# Minibinder design against a bacterial acyl carrier protein

The target is a bacterial acyl carrier protein.

Target sequence: MTTTLEGLRAILVKDYQLDPDAVTLDAPLEGLGIDSLGVAELMFTVEDQFRIRLSPDAVPLTTVGDVVRHIDELTAMQHGGDAQIGVVMMESSCVR

Starting binder sequence: PPRRRRRRARRLGISEREIEDFRRAFRIRLERRVRRRVREAGRRGLSERERRRLVRELIERAGEVMKRYNPEYADDIEDIIEEFLEALQ

In silico complex, binder last:
């Protein structure tokens, strides 16, 4: 189940112009140049792409891995463990 | 006297210039996201009512997330959210 990380990496590469090799689970968000405003913007994108609703409580998100774990937890709680919803929502129906 | 810009007790470690920079950056980024959502709604053929509902939800969630990670700017965030919600009408 690495599709959450792959989806998050795609967002970071596309919207933040980051090197995909720099986006590792241990990578600190601050070390990637993402400040507190950027973290909030990232979470907006995550809500939209993964079709989840973020928790109202502040959760410490220090690394990329923290974000991945948070996404997976919310997906399981909000969709009854249907993790494919988060991946499917990133791709349109297969139309060419 | 500028009564509309209420100065709630804010953290004294933050200069007025830092506050202005934060407000400007947040407005720019929120406006871009709203425009994107409007374009997507138009592509899907959503009604104006459905589009407004989705955009309002985006704006409200943005405020909650921003305050979560930037609590020292909570009052400024609320001001900007109210501006966007008012303009959405």

All structures and binding outcomes here are predictions from modelled interfaces, not measurements.

## Trial 1: F22→M

Modelling F22→M suggests about the same binding as the template, the best design so far and for now the starting sequence. F22, in the binder's second helix, rests against target L37, and methionine does likewise. A flexible hydrophobic chain seems to serve this leucine as well as a ring does. The template keeps F22.

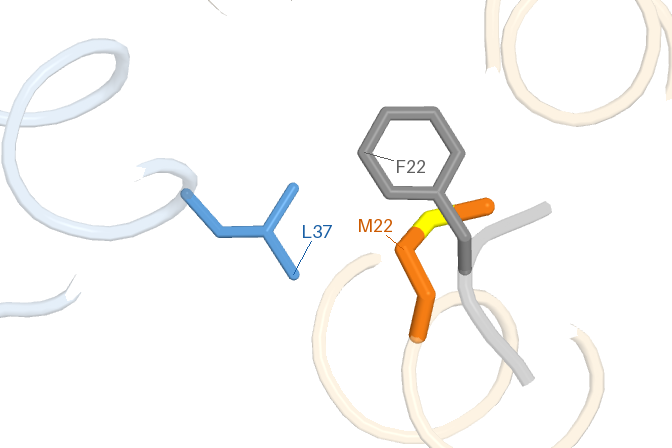
F22→M beside target L37, with the old side chain in gray, the new one in orange and target residues in blue. The close-ups each come from a single predicted structure, whose polar contacts are dashed; the text goes by what most predictions agree on, which may be fewer bonds.

## Trial 2: A25→P + R37→F

Next to the template, the A25→P + R37→F variant is predicted to bind about equally well, though its placement on the target is uncertain. In the template's helix 2, A25 grazes target L37 and R37 forms a salt bridge with target D48. Proline tends to disrupt helices and phenylalanine cannot pair with a carboxylate, so the chemistry does not explain the tie. Neither mutation is kept.

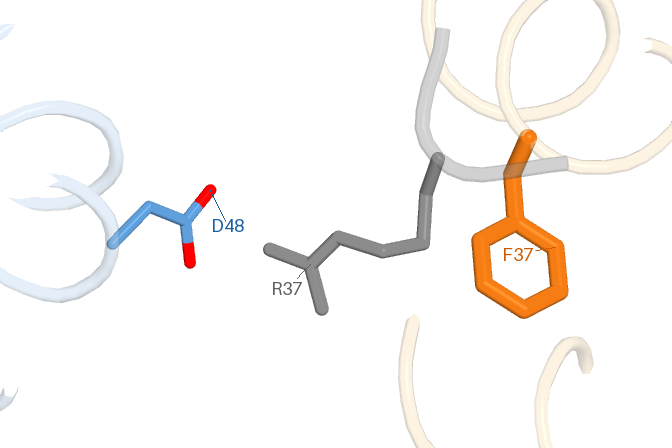
R37→F and target D48.

## Trial 3: V65→K + R68→K

V65→K + R68→K, in the binder's third helix, weakens predicted binding. In the template, V65 lies against target A40 and F44, while R68 hydrogen-bonds to the backbone of target S55 and P56 and lies along P56, D57 and A58. The variant has no reliable pose. Lysine at 65 would bring a charge to a hydrophobic patch, and at 68 it offers fewer hydrogen-bond donors than arginine. Either could account for the loss, and both are dropped.

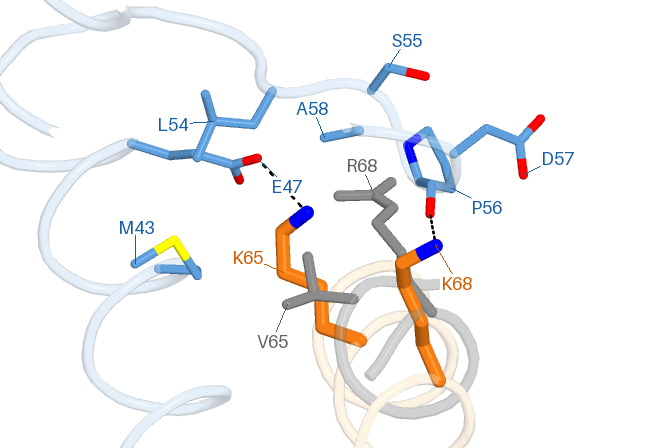
V65→K + R68→K with target M43, E47 and the stretch from L54 to A58.

## Trial 4: R33→Y + V65→A

Predicted affinity after R33→Y + V65→A is essentially unchanged. In binder helix 2, R33 hydrogen-bonds to target T45 and the E41 backbone, and leans on F44 and T45. Tyrosine keeps the packing but bonds to the F44 backbone instead. Alanine at 65 only brushes target A40, F44 and L54. Elsewhere, binder R37 settles against target D48, and binder E40 gains a salt bridge with target K14. These gains may offset the looser fit at 65. The template stays.

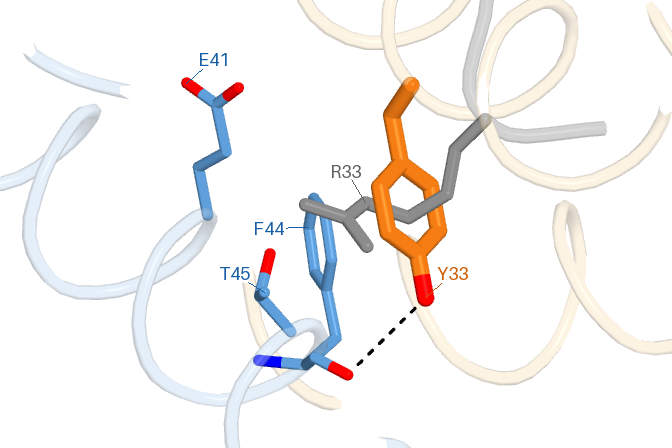
R33→Y with target E41, F44 and T45.

## Trial 5: V65→L

The predicted effect of V65→L is strongly favorable for binding. Where valine touches target A40 and F44, leucine sits against M43 and F44. Binder R68 loses its contact with target D57, evidently at little cost. Leucine reaches farther than valine and is more at home in a helix, so it probably fills this hydrophobic patch better. As the only mutation, it accounts for the gain, and L65 enters the template.

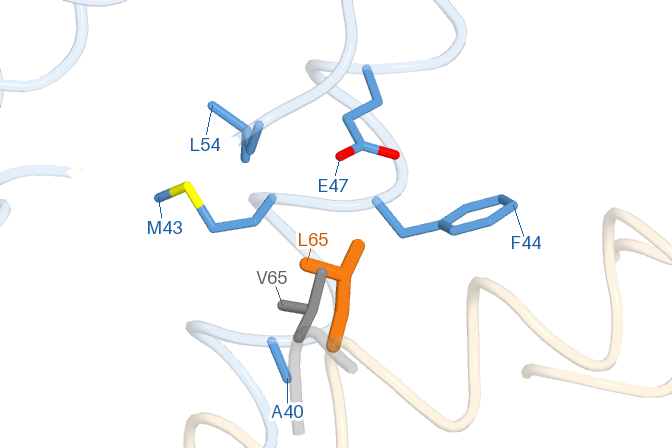
V65→L among target A40, M43, F44, E47 and L54.

## Trial 6: R68→M + Y69→F

The R68→M + Y69→F mutant should bind more tightly than the template, according to the model. Both positions lie late in binder helix 3. R68 touches target P56 and hydrogen-bonds to its backbone, whereas methionine gives up the bond and lies along S55, P56 and V59. Y69 contacts target V39, A40 and M43, and phenylalanine keeps these while adding V59 and L61. Binder L65 also comes against target E47.

This largely nonpolar area between the target's helix and loop plausibly prefers side chains with no charge or hydroxyl to bury. The two contributions cannot be separated, and both mutations join the template.

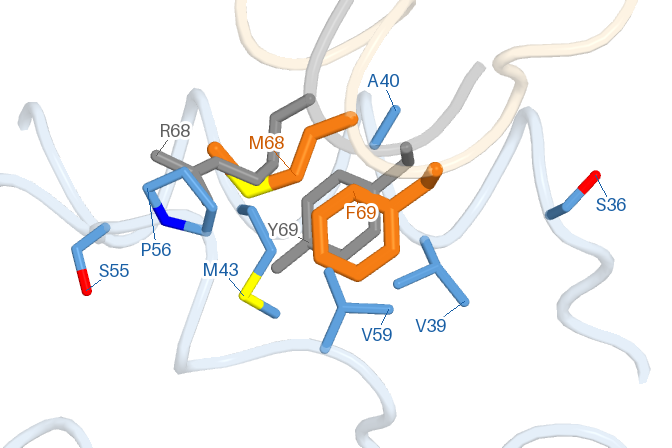
R68→M + Y69→F with target V39, A40, M43, S55, P56 and V59.

## Trial 7: R33→N + R36→T

Modelling R33→N + R36→T suggests poorer binding. In the current template, binder R33 forms a salt bridge and a backbone hydrogen bond with target E41, bonds to T45 and rests on F44. Asparagine retains only a faint contact with E41. Binder position 36 has no consistent contact as either arginine or threonine. The short reach of N33 is the likelier cause, although threonine may also unsettle helix 2. The pair is not adopted.

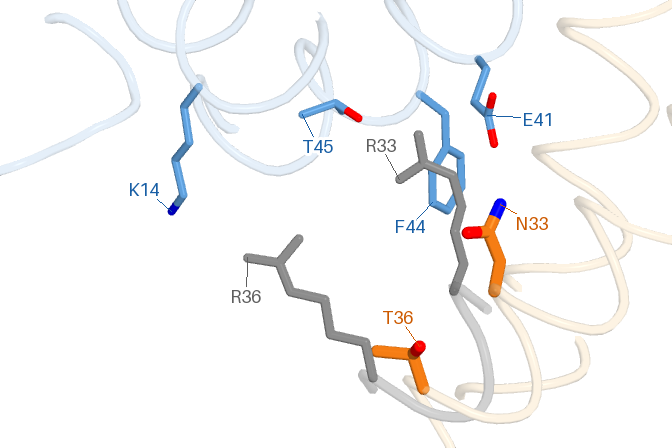
R33→N + R36→T with target K14, E41, F44 and T45.

## Trial 8: R33→T + N70→H

Next to the template, the R33→T + N70→H variant is predicted to bind far worse. Threonine at 33 still touches target F44 but loses the polar links to E41 and T45. N70, in the loop after binder helix 3, sits against target S36 and hydrogen-bonds to both its side chain and its backbone. Histidine contacts target S36 and L37 and bonds only to their backbone. Both sites thus give up side-chain hydrogen bonds, which may explain the drop. The template is unchanged.

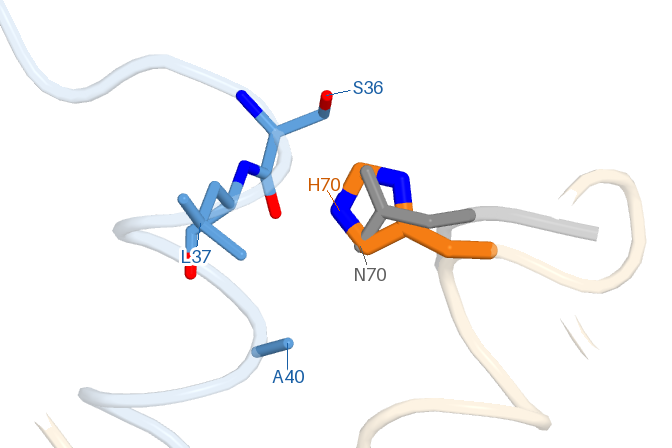
N70→H near target S36, L37 and A40.

## Trial 9: E64→H + L65→E

E64→H + L65→E in binder helix 3 greatly weakens predicted binding and leaves no dependable pose. In the template, E64 makes no lasting contact, while L65 nestles against target M43, F44 and E47. Glutamate at 65 would put a negative charge on hydrophobic residues and beside another glutamate. That is the more plausible culprit, though H64 is not tested alone. Both are discarded.

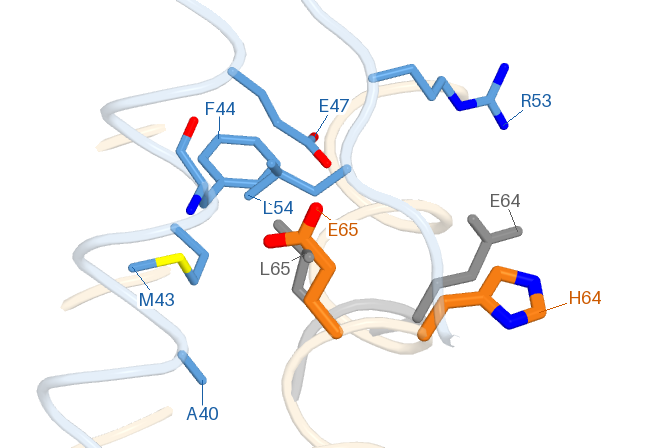
E64→H + L65→E with target M43, F44, E47, R53 and L54.

## Trial 10: R37→Q + R61→K

Predicted affinity after R37→Q + R61→K is sharply reduced, and the model cannot place the binder reliably. Template R37 pairs with target D48. R61, in binder helix 3, forms a salt bridge with target E47, hydrogen-bonds to the L54 backbone and lies against F44 and R53, despite sharing the latter's charge.

Glutamine removes one charge. Lysine keeps the other but may be unable to bridge E47 and L54 as arginine's broad tip does. Since R37 is also replaced in trial 2 with no clear loss, suspicion falls more on position 61, though that earlier result is itself uncertain. Both arginines stay.

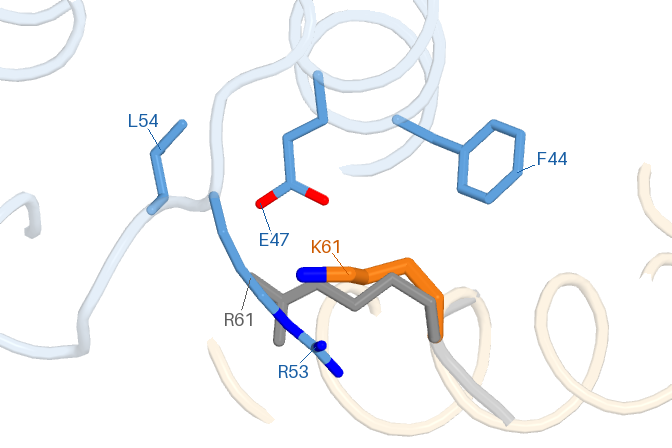
R61→K near target F44, E47, R53 and L54, with the variant laid onto the earlier design's pose.

## Trial 11: R33→H + A62→F

The modelled effect of R33→H + A62→F is favorable for binding. Histidine at 33 gives up arginine's salt bridge with target E41 and its bond to T45, but hydrogen-bonds to E41 and lies against both E41 and F44. In binder helix 3, A62 touches only target F44, whereas phenylalanine covers E41 too. Binder R32 now forms a salt bridge with target E41.

The two rings probably bury more of this helix face while E41 keeps its polar partners. Neither mutation can be credited alone, and both pass into the template.

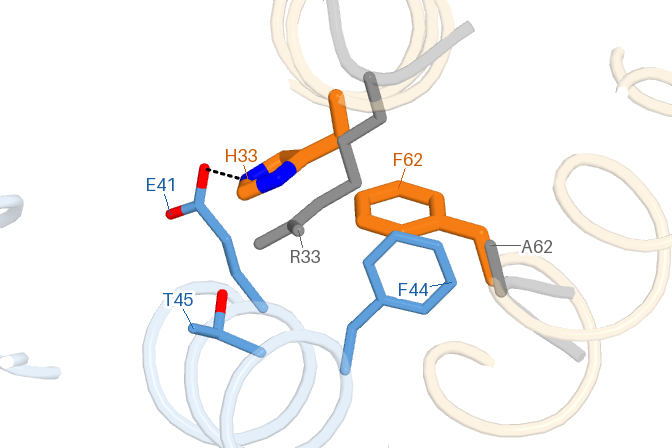
R33→H + A62→F with target E41, F44 and T45.

## Trial 12: R61→M + L65→Y

The R61→M + L65→Y mutant is expected to bind much less tightly than the template, and its pose is unresolved. Methionine can supply neither R61's salt bridge to target E47 nor its hydrogen bond to the L54 backbone. Tyrosine may be too bulky or polar for leucine's place against target M43, F44 and E47. The loss could come from either or both, so R61 and L65 remain.

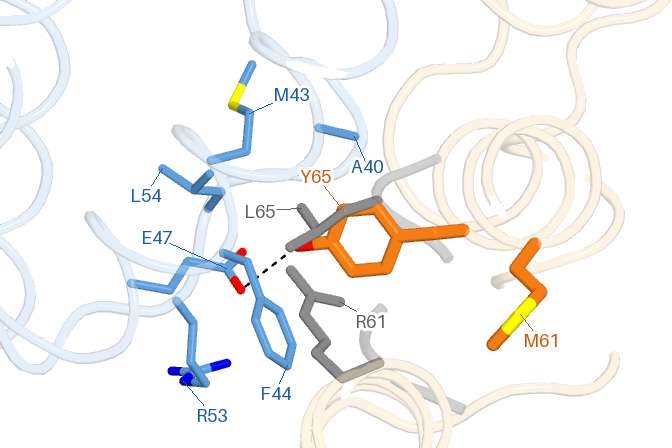
R61→M + L65→Y with target M43, F44, E47, R53 and L54.

## Trial 13: M66→R + M68→V

Modelling M66→R + M68→V suggests much poorer binding, with no trustworthy pose. In the template's helix 3, M66 covers target L37 and A40, and M68 lies along target S55 and P56. Arginine would bring a charge to the first, nonpolar site, and valine may be too short to reach the loop at the second. Both methionines are retained.

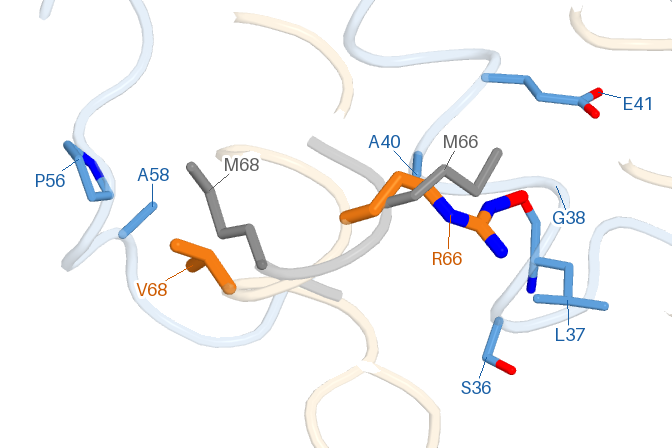
M66→R + M68→V with target L37, A40, E41, P56 and A58.

## Trial 14: L58→V + I77→V

Next to the template, the L58→V + I77→V variant is predicted to bind about as well. Position 58, in binder helix 3, touches target F44 as either leucine or valine. Position 77, in helix 4, has no persistent target contact either way. The salt bridge from binder R37 to target D48 disappears without a clear penalty, hinting that it is secondary. The template stays.

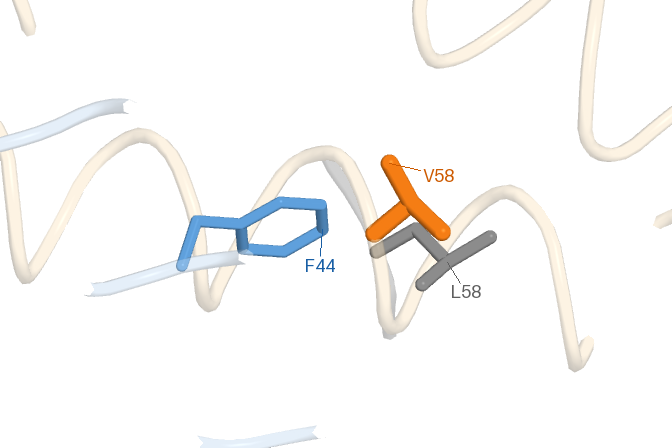
L58→V beside target F44, in the L58→V + I77→V variant.

## Trial 15: L58→V + I81→V

L58→V + I81→V in the binder leaves predicted binding about where it is. V58 again preserves the contact with target F44. Position 81, in helix 4, does not engage the target before or after, so trimming it has little to alter at the interface. Neither mutation is carried forward.

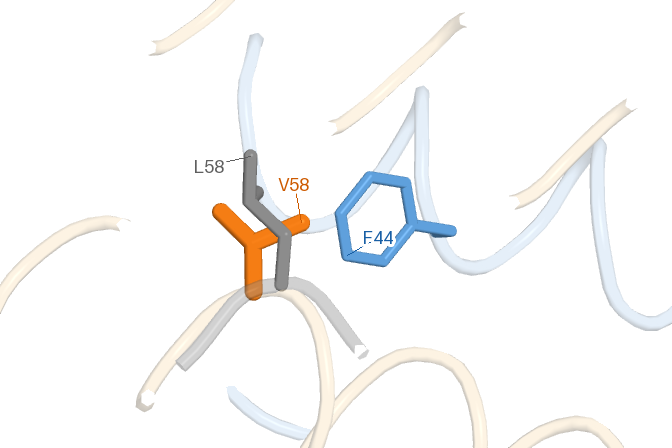
L58→V beside target F44, in the L58→V + I81→V variant.

## Trial 16: D75→E

Computed affinity after D75→E is about the same. This position in binder helix 4 makes no regular contact with the target as either residue, and the mutation keeps the charge while adding one methylene. The template retains D75.

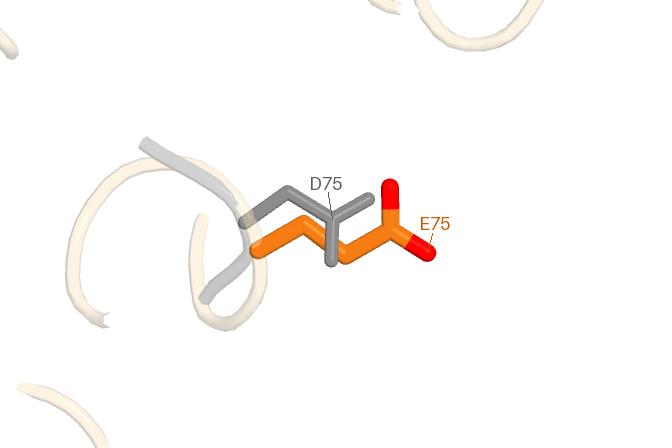
D75→E, with no target residue close enough to be drawn.

## Trial 17: L58→V

The predicted effect of L58→V alone is neutral for binding. Valine contacts target F44 just as leucine does, in agreement with trials 14 and 15. The extra length that seems to matter at binder position 65 appears unnecessary here. L58 stays.

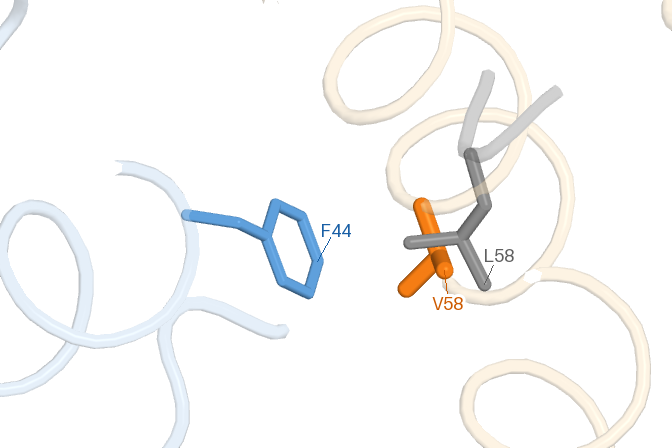
L58→V and target F44.

## The best design and what the target wants

The best design comes from trial 11 and carries R33→H + A62→F + V65→L + R68→M + Y69→F. It has a confidently modelled interface and is predicted to bind far better than the starting sequence.

Final binder sequence: PPRRRRRRARRLGISEREIEDFRRAFRIRLERHVRRRVREAGRRGLSERERRRLVRELIERFGELMKMFNPEYADDIEDIIEEFLEALQ

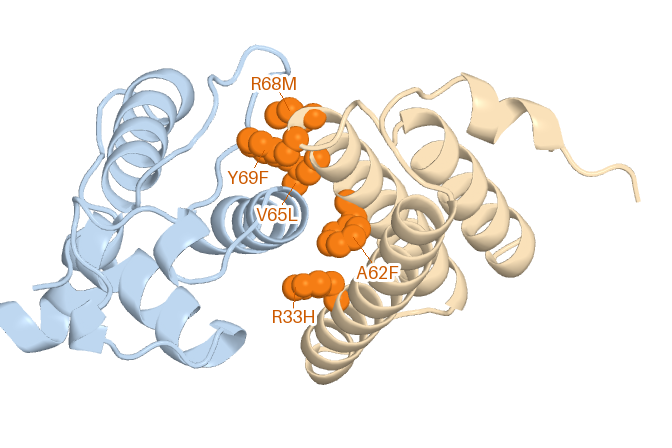
The whole final complex, with the target in pale blue, the binder in pale orange and side chains that differ from the start as orange spheres.

The predictions favor hydrophobic coverage of the target's helix face from L37 to F44 and of the neighboring loop, mostly by binder helix 3. The clearest preference is for leucine at binder position 65, against target M43 and F44. Around it, binder F62 covers target E41 and F44, M66 covers L37 and A40, M68 follows S55 and P56, and F69 meets V39, A40, M43, L54 and L61. Evidence for these four comes only from paired mutations.

Around that core, the predictions favor polar side chains that reach specific partners. Binder R61 links target E47 to the L54 backbone, and binder N70 hydrogen-bonds to target S36. Target E41 is met by binder R29, R32 and H33, and position 33 fares best with a long or ring-bearing side chain. Binder R36 and R37 add salt bridges to target D15 and D48, though the latter appears dispensable. Binder positions 22, 58, 75, 77 and 81 tolerate the conservative mutations tried.

The predictions argue against a charge or tyrosine at binder position 65, a short polar residue at 33, replacing R61, and the combinations that put arginine at 66, valine at 68 or histidine at 70. Each of these warnings rests on a double mutant, so the share due to any one residue remains an inference.